Tuning a minibinder against a bacterial transglycosylase-like protein

The target is a bacterial tRNA-guanine(15) transglycosylase-like domain-containing protein, possibly just one domain of it: MFSFKLLAKDKPRHLLGIGEIVDIFEVVKRGIDLFDCVLPTRLARTGRLFSKKAERFRIHIRNEQYTNDPRPIENECECYTCRNFSRAYLRHLLMAKKLLAIQLASIHNLYFLESLMRRIRTAIKEKGLAELKKEWFSTT

The starting binder has 67 residues: QHLNYLGLMMMLINKKLSKYPGKTPEEIAYEIAEELKEKGKIDKYEIREIFYNEDKDNFFAMVIYTR

Co-folded model of the target and the binder:
């Protein structure tokens, strides 16, 4: 449970240890007061990386399918990790238990969330939040 | 602040601005984060994104922090 200076006893619906993208949209839509989450680094330590087109918006980089995958985590992502490293390289580092893997994965996961928040900001200003949500959830 | 990516955590602050007359979203987010730091709940933090939703009179602040 996370507490703030208002110290409300409200228990917000929260992203408890997960990066559920649907929860972010619901917080914005409903105006839910506050919640916390431990997302970018905690997911990165287990090899879970945000990807818009992946099931539940994340891939598990330890999966054998990525052993020789030369693509970045996310096409067109501008984060340091996606610009410089492949999925295969990240998988190798993570399987070898290198701290660098966690740092690179965390950079990507944080950048992904910040980028989503910026898109949500724009969508709110343009009254297009429903359209943005449809874009993110229309293909499953 | 230069945060260590190995221990970073995130919180989302979502508050109605009208409940804090005379304060900006930035001031409110800073006060919340400083209170948590004073209580020993977080160590270092950065406020990365702040925006206001006029239709709902609430603002969001994305805070990246270490414990």
């Amino acid at each position: 449970m996370f507490s703030f200076k208002l110290l409300a006893k409200d228990k917000p619906r929260h992203l408890l240890g997960i990066g559920e993208i649907v929860d972010i949209f619901e917080v914005v839509k409903r105006g839910i007061d506050l919640f916390d989450c431990v997302l970018p680094t905690r997911l990165a330590r287990t090899g879970r990386l945000f990807s818009k087109k992946a099931e539940r918006f994340r891939i598990h980089i330890r999966n054998e399918q990525y052993t020789n995958d030369p693509r970045p985590i996310e096409n067109e992502c501008e984060c340091y990790t996606c610009r410089n490293f492949s999925r295969a390289y990240l998988r190798h580092l993570l399987m070898a238990k290198k701290l660098l893997a966690i740092q690179l994965a965390s950079i990507h996961n944080l950048y992904f969330l910040e980028s989503l928040m910026r898109r949500i900001r724009t969508a709110i200003k343009e009254k297009g939040l429903a359209e943005l949500k449809k874009e993110w959830f229309s293909t499953t | 602040q230069h945060l260590n990516y190995l221990g970073l955590m995130m919180m989302l602050i979502n508050k109605k601005l009208s409940k804090y007359p005379g304060k900006t979203p930035e001031e409110i987010a800073y006060e919340i984060a400083e209170e948590l730091k004073e209580k020993g709940k977080i160590d270092k933090y950065e406020i990365r994104e702040i925006f206001y939703n006029e239709d709902k009179d609430n603002f969001f602040a994305m805070v990246i922090y270490t414990r």

The binder's first strand lies by target Asp33 and Phe35, and the loop before it reaches Thr41 and Arg45. Its other strands cover Val27, Val28 and a helical face running from Leu110 to Ile124. All structures and binding outcomes here are computed, with none measured. Each variant makes substitutions in the binder and is compared with the reference, the best design so far.

Q: What does F60Y do in the third strand?

A: The modelled interaction is essentially unchanged. Phe60 rests on target Val27 and Val28. Tyrosine keeps Val28 and hydrogen-bonds to its backbone but loses Val27, perhaps an even trade. The starting design remains the reference.

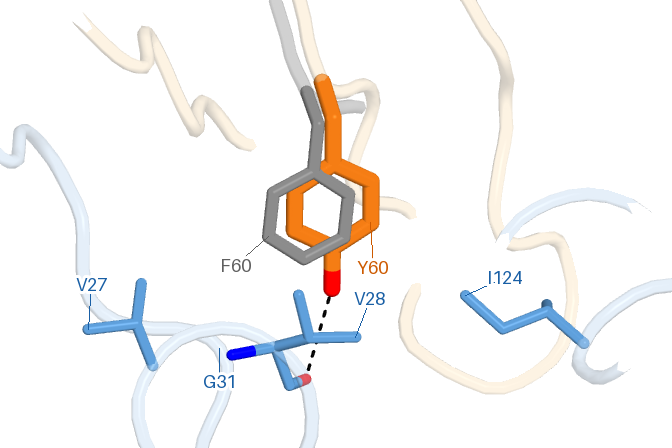
F60Y near target Val27 and Val28, with the old side chain gray, the new one orange and target residues blue. Throughout, dashed lines are the polar contacts of just the one model drawn; the text follows the consensus of the predictions, so the two can differ.

Q: How about G7N, in the loop before the first strand?

A: It is computed to be favorable and becomes the reference. Glycine only grazes target Thr41 and Arg45, whereas asparagine hydrogen-bonds to Arg45. Binder Tyr5 and Leu8 also gain backbone hydrogen bonds, to target Ser106 and Thr41, suggesting that the whole loop sits better.

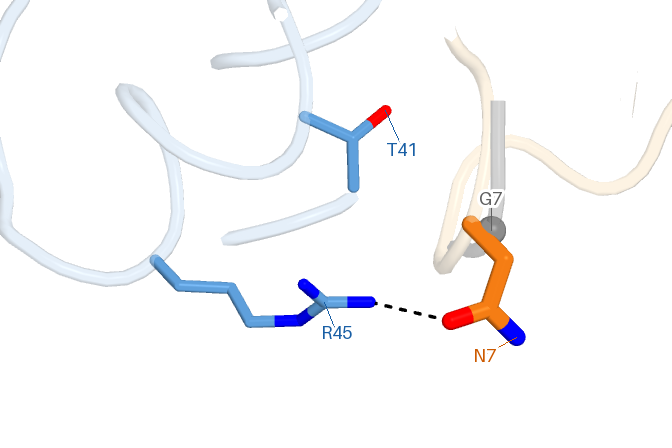
G7N with target Thr41 and Arg45.

Q: What follows from reversing a loop charge with K41E?

A: The computed effect is neutral, and the reference stays. Neither lysine nor glutamate makes lasting contact with the target, which probably explains the indifference to charge.

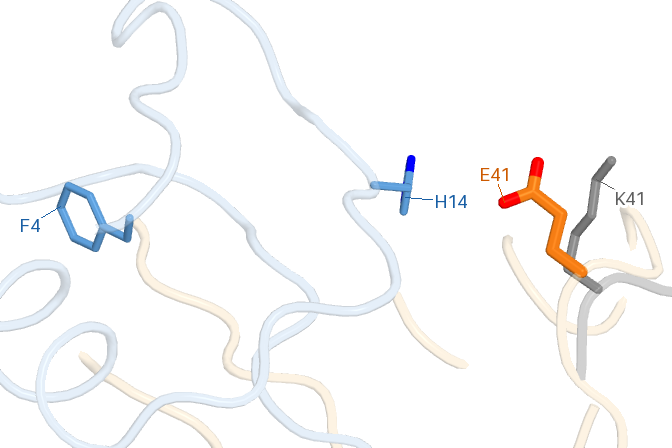
K41E with target Phe4 and His14.

Q: And F51E, in the second strand?

A: The modelled interaction gets weaker, so Phe51 stays. Its ring lies against target Met117, Ile120, Arg121 and Ile124. Glutamate forms a salt bridge with Arg121 but leaves Met117 and Ile120. The binder shifts, and its Asn7 loses target Arg45. An ion pair seems poor compensation for uncovering this hydrophobic patch.

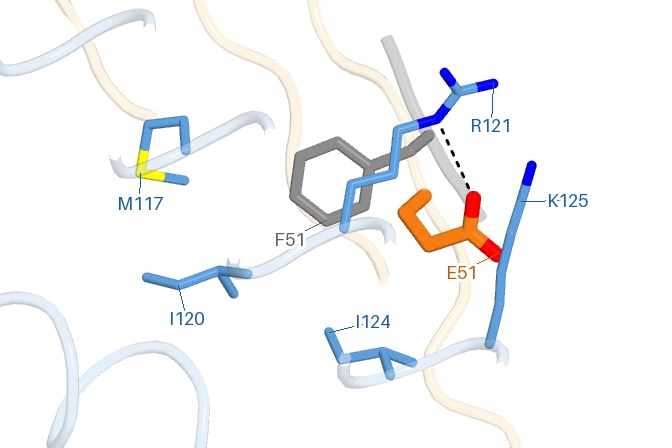
F51E with target Met117, Ile120, Arg121 and Ile124.

Q: What happens with M9I, in the first strand?

A: Predicted binding hardly moves, and the variant is set aside. Methionine and isoleucine both lean on target Leu39, and contacts gained elsewhere come with others lost.

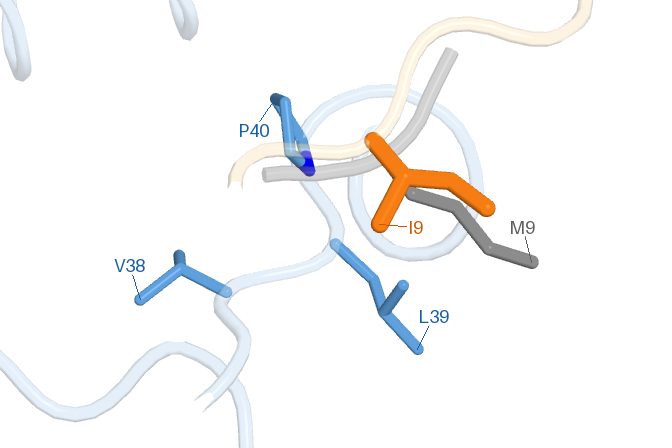
M9I with target Val38, Leu39 and Pro40.

Q: Where does N53D, in the second strand, take us?

A: The modelled interaction gets stronger, giving a new reference. Both side chains touch target Ile124, so the direct contact does not explain the gain. A negative charge may suit the nearby target Arg121 and Lys127, though Asp53 forms no salt bridge.

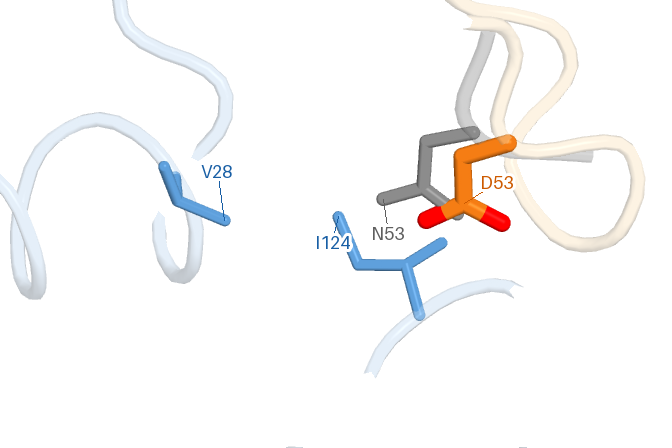
N53D with target Val28 and Ile124.

Q: What does I64L do in the third strand?

A: This substitution is computed to be unfavorable and is dropped. Both isomers meet target Leu110, and the only contact lost is between binder Phe60 and target Ile124. That explains little. Isoleucine branches close to the backbone and generally suits strands better, which may matter here.

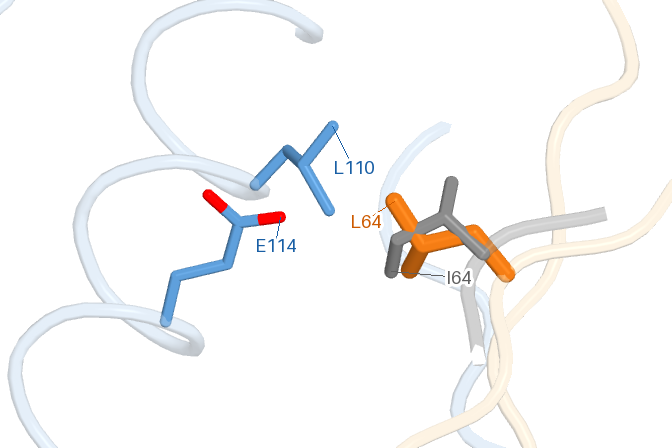
I64L with target Leu110 and Glu114.

Q: What about E49L, in the second strand?

A: The result is computed to be favorable, and Leu49 joins the reference. Glutamate makes salt bridges with target Arg118 and Arg121. Leucine gives these up, lying against both residues and also Met117. Arginine has a nonpolar stem, and covering those stems together with the methionine may be worth more than exposed ion pairs.

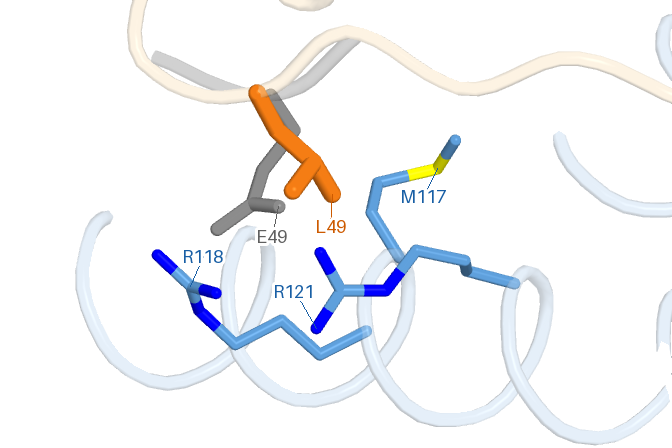
E49L with target Met117, Arg118 and Arg121.

Q: How do L6Q, I64G and Y65K fare together, in the early loop and third strand?

A: The modelled interaction gets far weaker, and the reference stands. In the reference, Leu6 nestles against target Ile102 and Gln103, Ile64 covers Leu110, and Tyr65 skims Asp36. The variant cannot be placed reliably, so its contacts are unknown. Losing hydrophobic anchors or loosening the strand with glycine could be responsible, but no single substitution can be blamed.

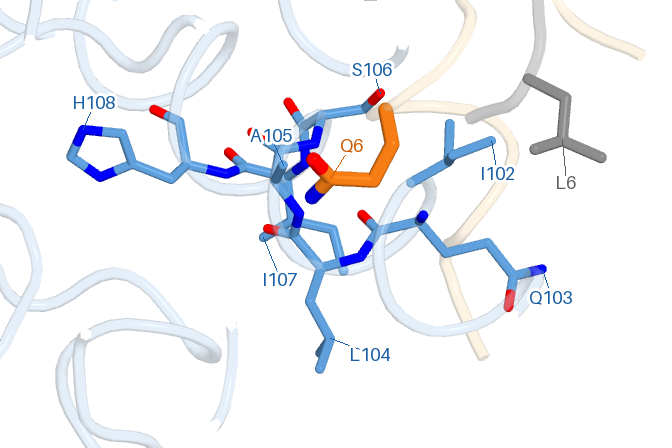
L6Q, with the variant laid onto the reference's pose, near target Ile102, Gln103 and Ile107.

Q: What comes of combining L8A and K56R, in loops, with F60W in the third strand?

A: Together they make the modelled interaction stronger, and all are carried forward. Ala8 keeps leucine's backbone hydrogen bond to target Thr41. Arg56 hydrogen-bonds to the backbone of target Val28 and Lys29, where lysine only brushes Lys29. Trp60 spreads over target Val27, Val28 and Gly31, whereas phenylalanine touches Val28 and Ile124. The broader ring plausibly helps, but this variant cannot apportion credit.

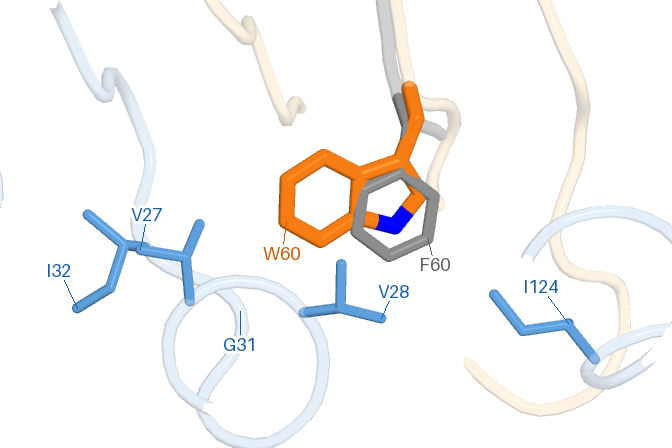
F60W with target Val27, Val28 and Gly31.

Q: And L12M and N14K in the first strand, along with W60V?

A: The set is computed to be strongly unfavorable and is discarded. Binder Leu12 and Asn14 pair backbone to backbone with target Phe35 and Asp33. Met12 and Lys14 pair with Asp36 and Leu34 instead, so the strand slips by one residue and the binder moves. Val60 also abandons target Val27, Val28 and Gly31. Either the slip or the lost ring could be costly, and their effects are not separated.

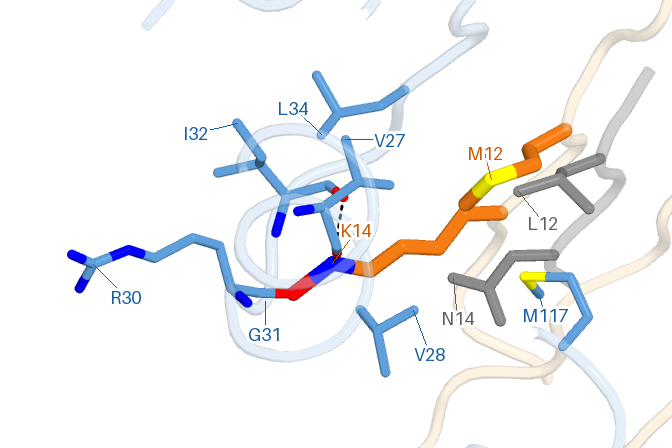
L12M and N14K with target Val27, Arg30, Leu34 and Met117.

Q: What does M9P do in the first strand?

A: The modelled interaction gets weaker, so methionine stays. Proline still touches target Val38, which Met9 now contacts, but neighboring Ala8 loses its backbone hydrogen bond to target Thr41. Proline's rigid ring and missing amide hydrogen probably disturb the local backbone.

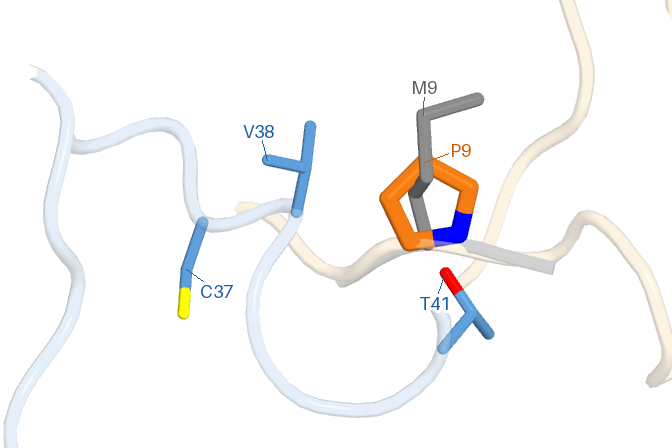
M9P with target Cys37, Val38 and Thr41.

Q: What about I13N, further along that strand?

A: It is computed to be highly unfavorable and is not kept. Ile13 has only marginal contact with target Asp33 and Leu34, yet the variant has no dependable binding pose. Direct contacts cannot account for this. Isoleucine may support the binder's own core and hold the pairing strand in shape.

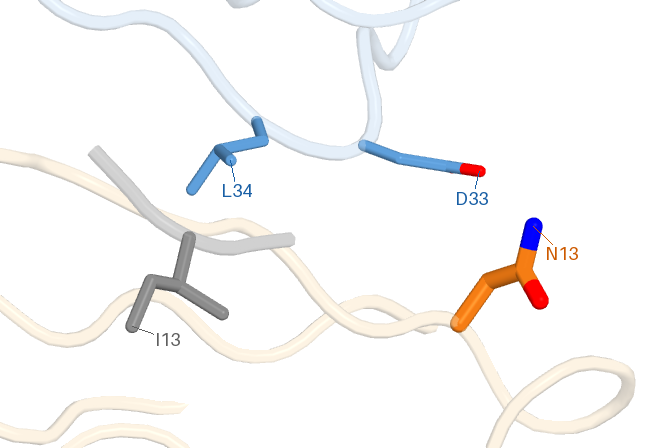
I13N, with the variant laid onto the reference's pose, beside target Asp33 and Leu34.

Q: How does D55E fare, in the loop after the second strand?

A: The computed outcome is about level, leaving the reference in place. Aspartate forms a salt bridge with target Lys127, which the longer glutamate scarcely touches. That bridge apparently contributes little.

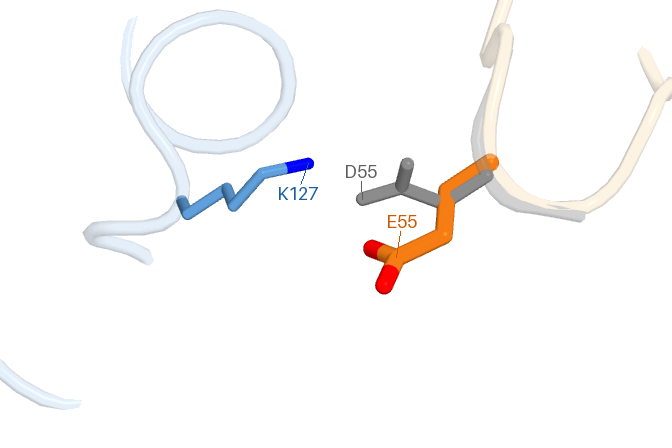
D55E with target Lys127.

Q: What happens with M9G in the first strand?

A: The modelled interaction holds roughly steady, and Met9 is retained. Glycine gives up most of the contact with target Val38 at no evident cost. Since isoleucine is also tolerated, proline's penalty likely comes from the backbone.

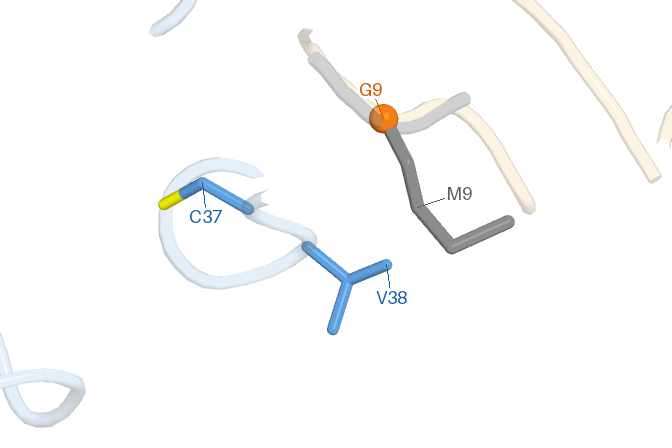
M9G with target Cys37 and Val38.

Q: What does restoring the loop lysine with R56K do?

A: There is no appreciable computed change, and Arg56 stays. Lysine loses the hydrogen bonds to the backbone of target Val28 and Lys29, so these seem dispensable. The earlier joint gain therefore probably comes from L8A, F60W or both.

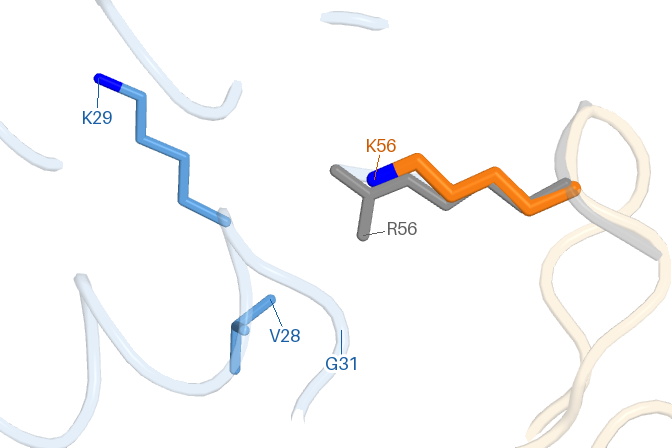
R56K with target Val28, Lys29 and Gly31.

The best design carries G7N, L8A, E49L, N53D, K56R and F60W. Its modelled interaction is much stronger than the starting design's, and its interface is predicted with confidence: QHLNYLNAMMMLINKKLSKYPGKTPEEIAYEIAEELKEKGKIDKYEIRLIFYDEDRDNFWAMVIYTR

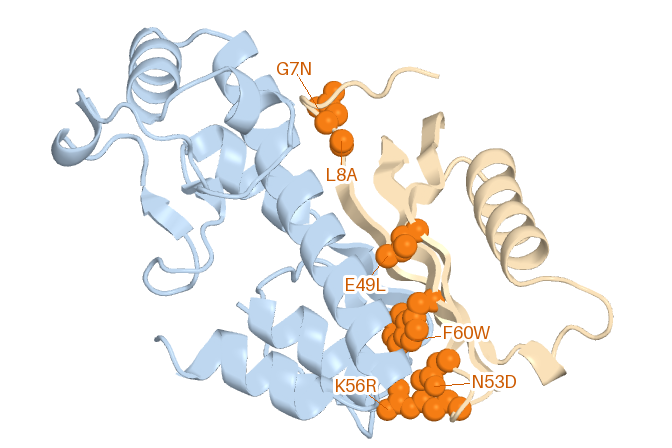
The final complex, with the target pale blue, the binder pale orange and side chains that differ from the start as orange spheres.

The predictions favor a binder whose first strand pairs through Met10, Leu12 and Asn14 with target Cys37, Phe35 and Asp33, with hydrophobic Ile13 preserved. Ahead of that strand, they favor asparagine at binder position 7, facing target Arg45. Against the target helix, they favor nonpolar side chains: Leu49 and Phe51 around target Met117 and Arg121, and Ile64 on target Leu110. Aspartate is preferred to asparagine at binder position 53. Binder Leu6 by target Ile102 and a large aromatic at position 60 over target Val27 and Val28 also look worth keeping, though their removal is tested only in combinations.

Binder positions 41, 55 and 56 accept the substitutions tried, and position 9 accepts isoleucine or glycine. The predictions argue against proline at 9, asparagine at 13, glutamate at 49 or 51, leucine at 64, and combinations that shift the strand pairing or strip away hydrophobic anchors.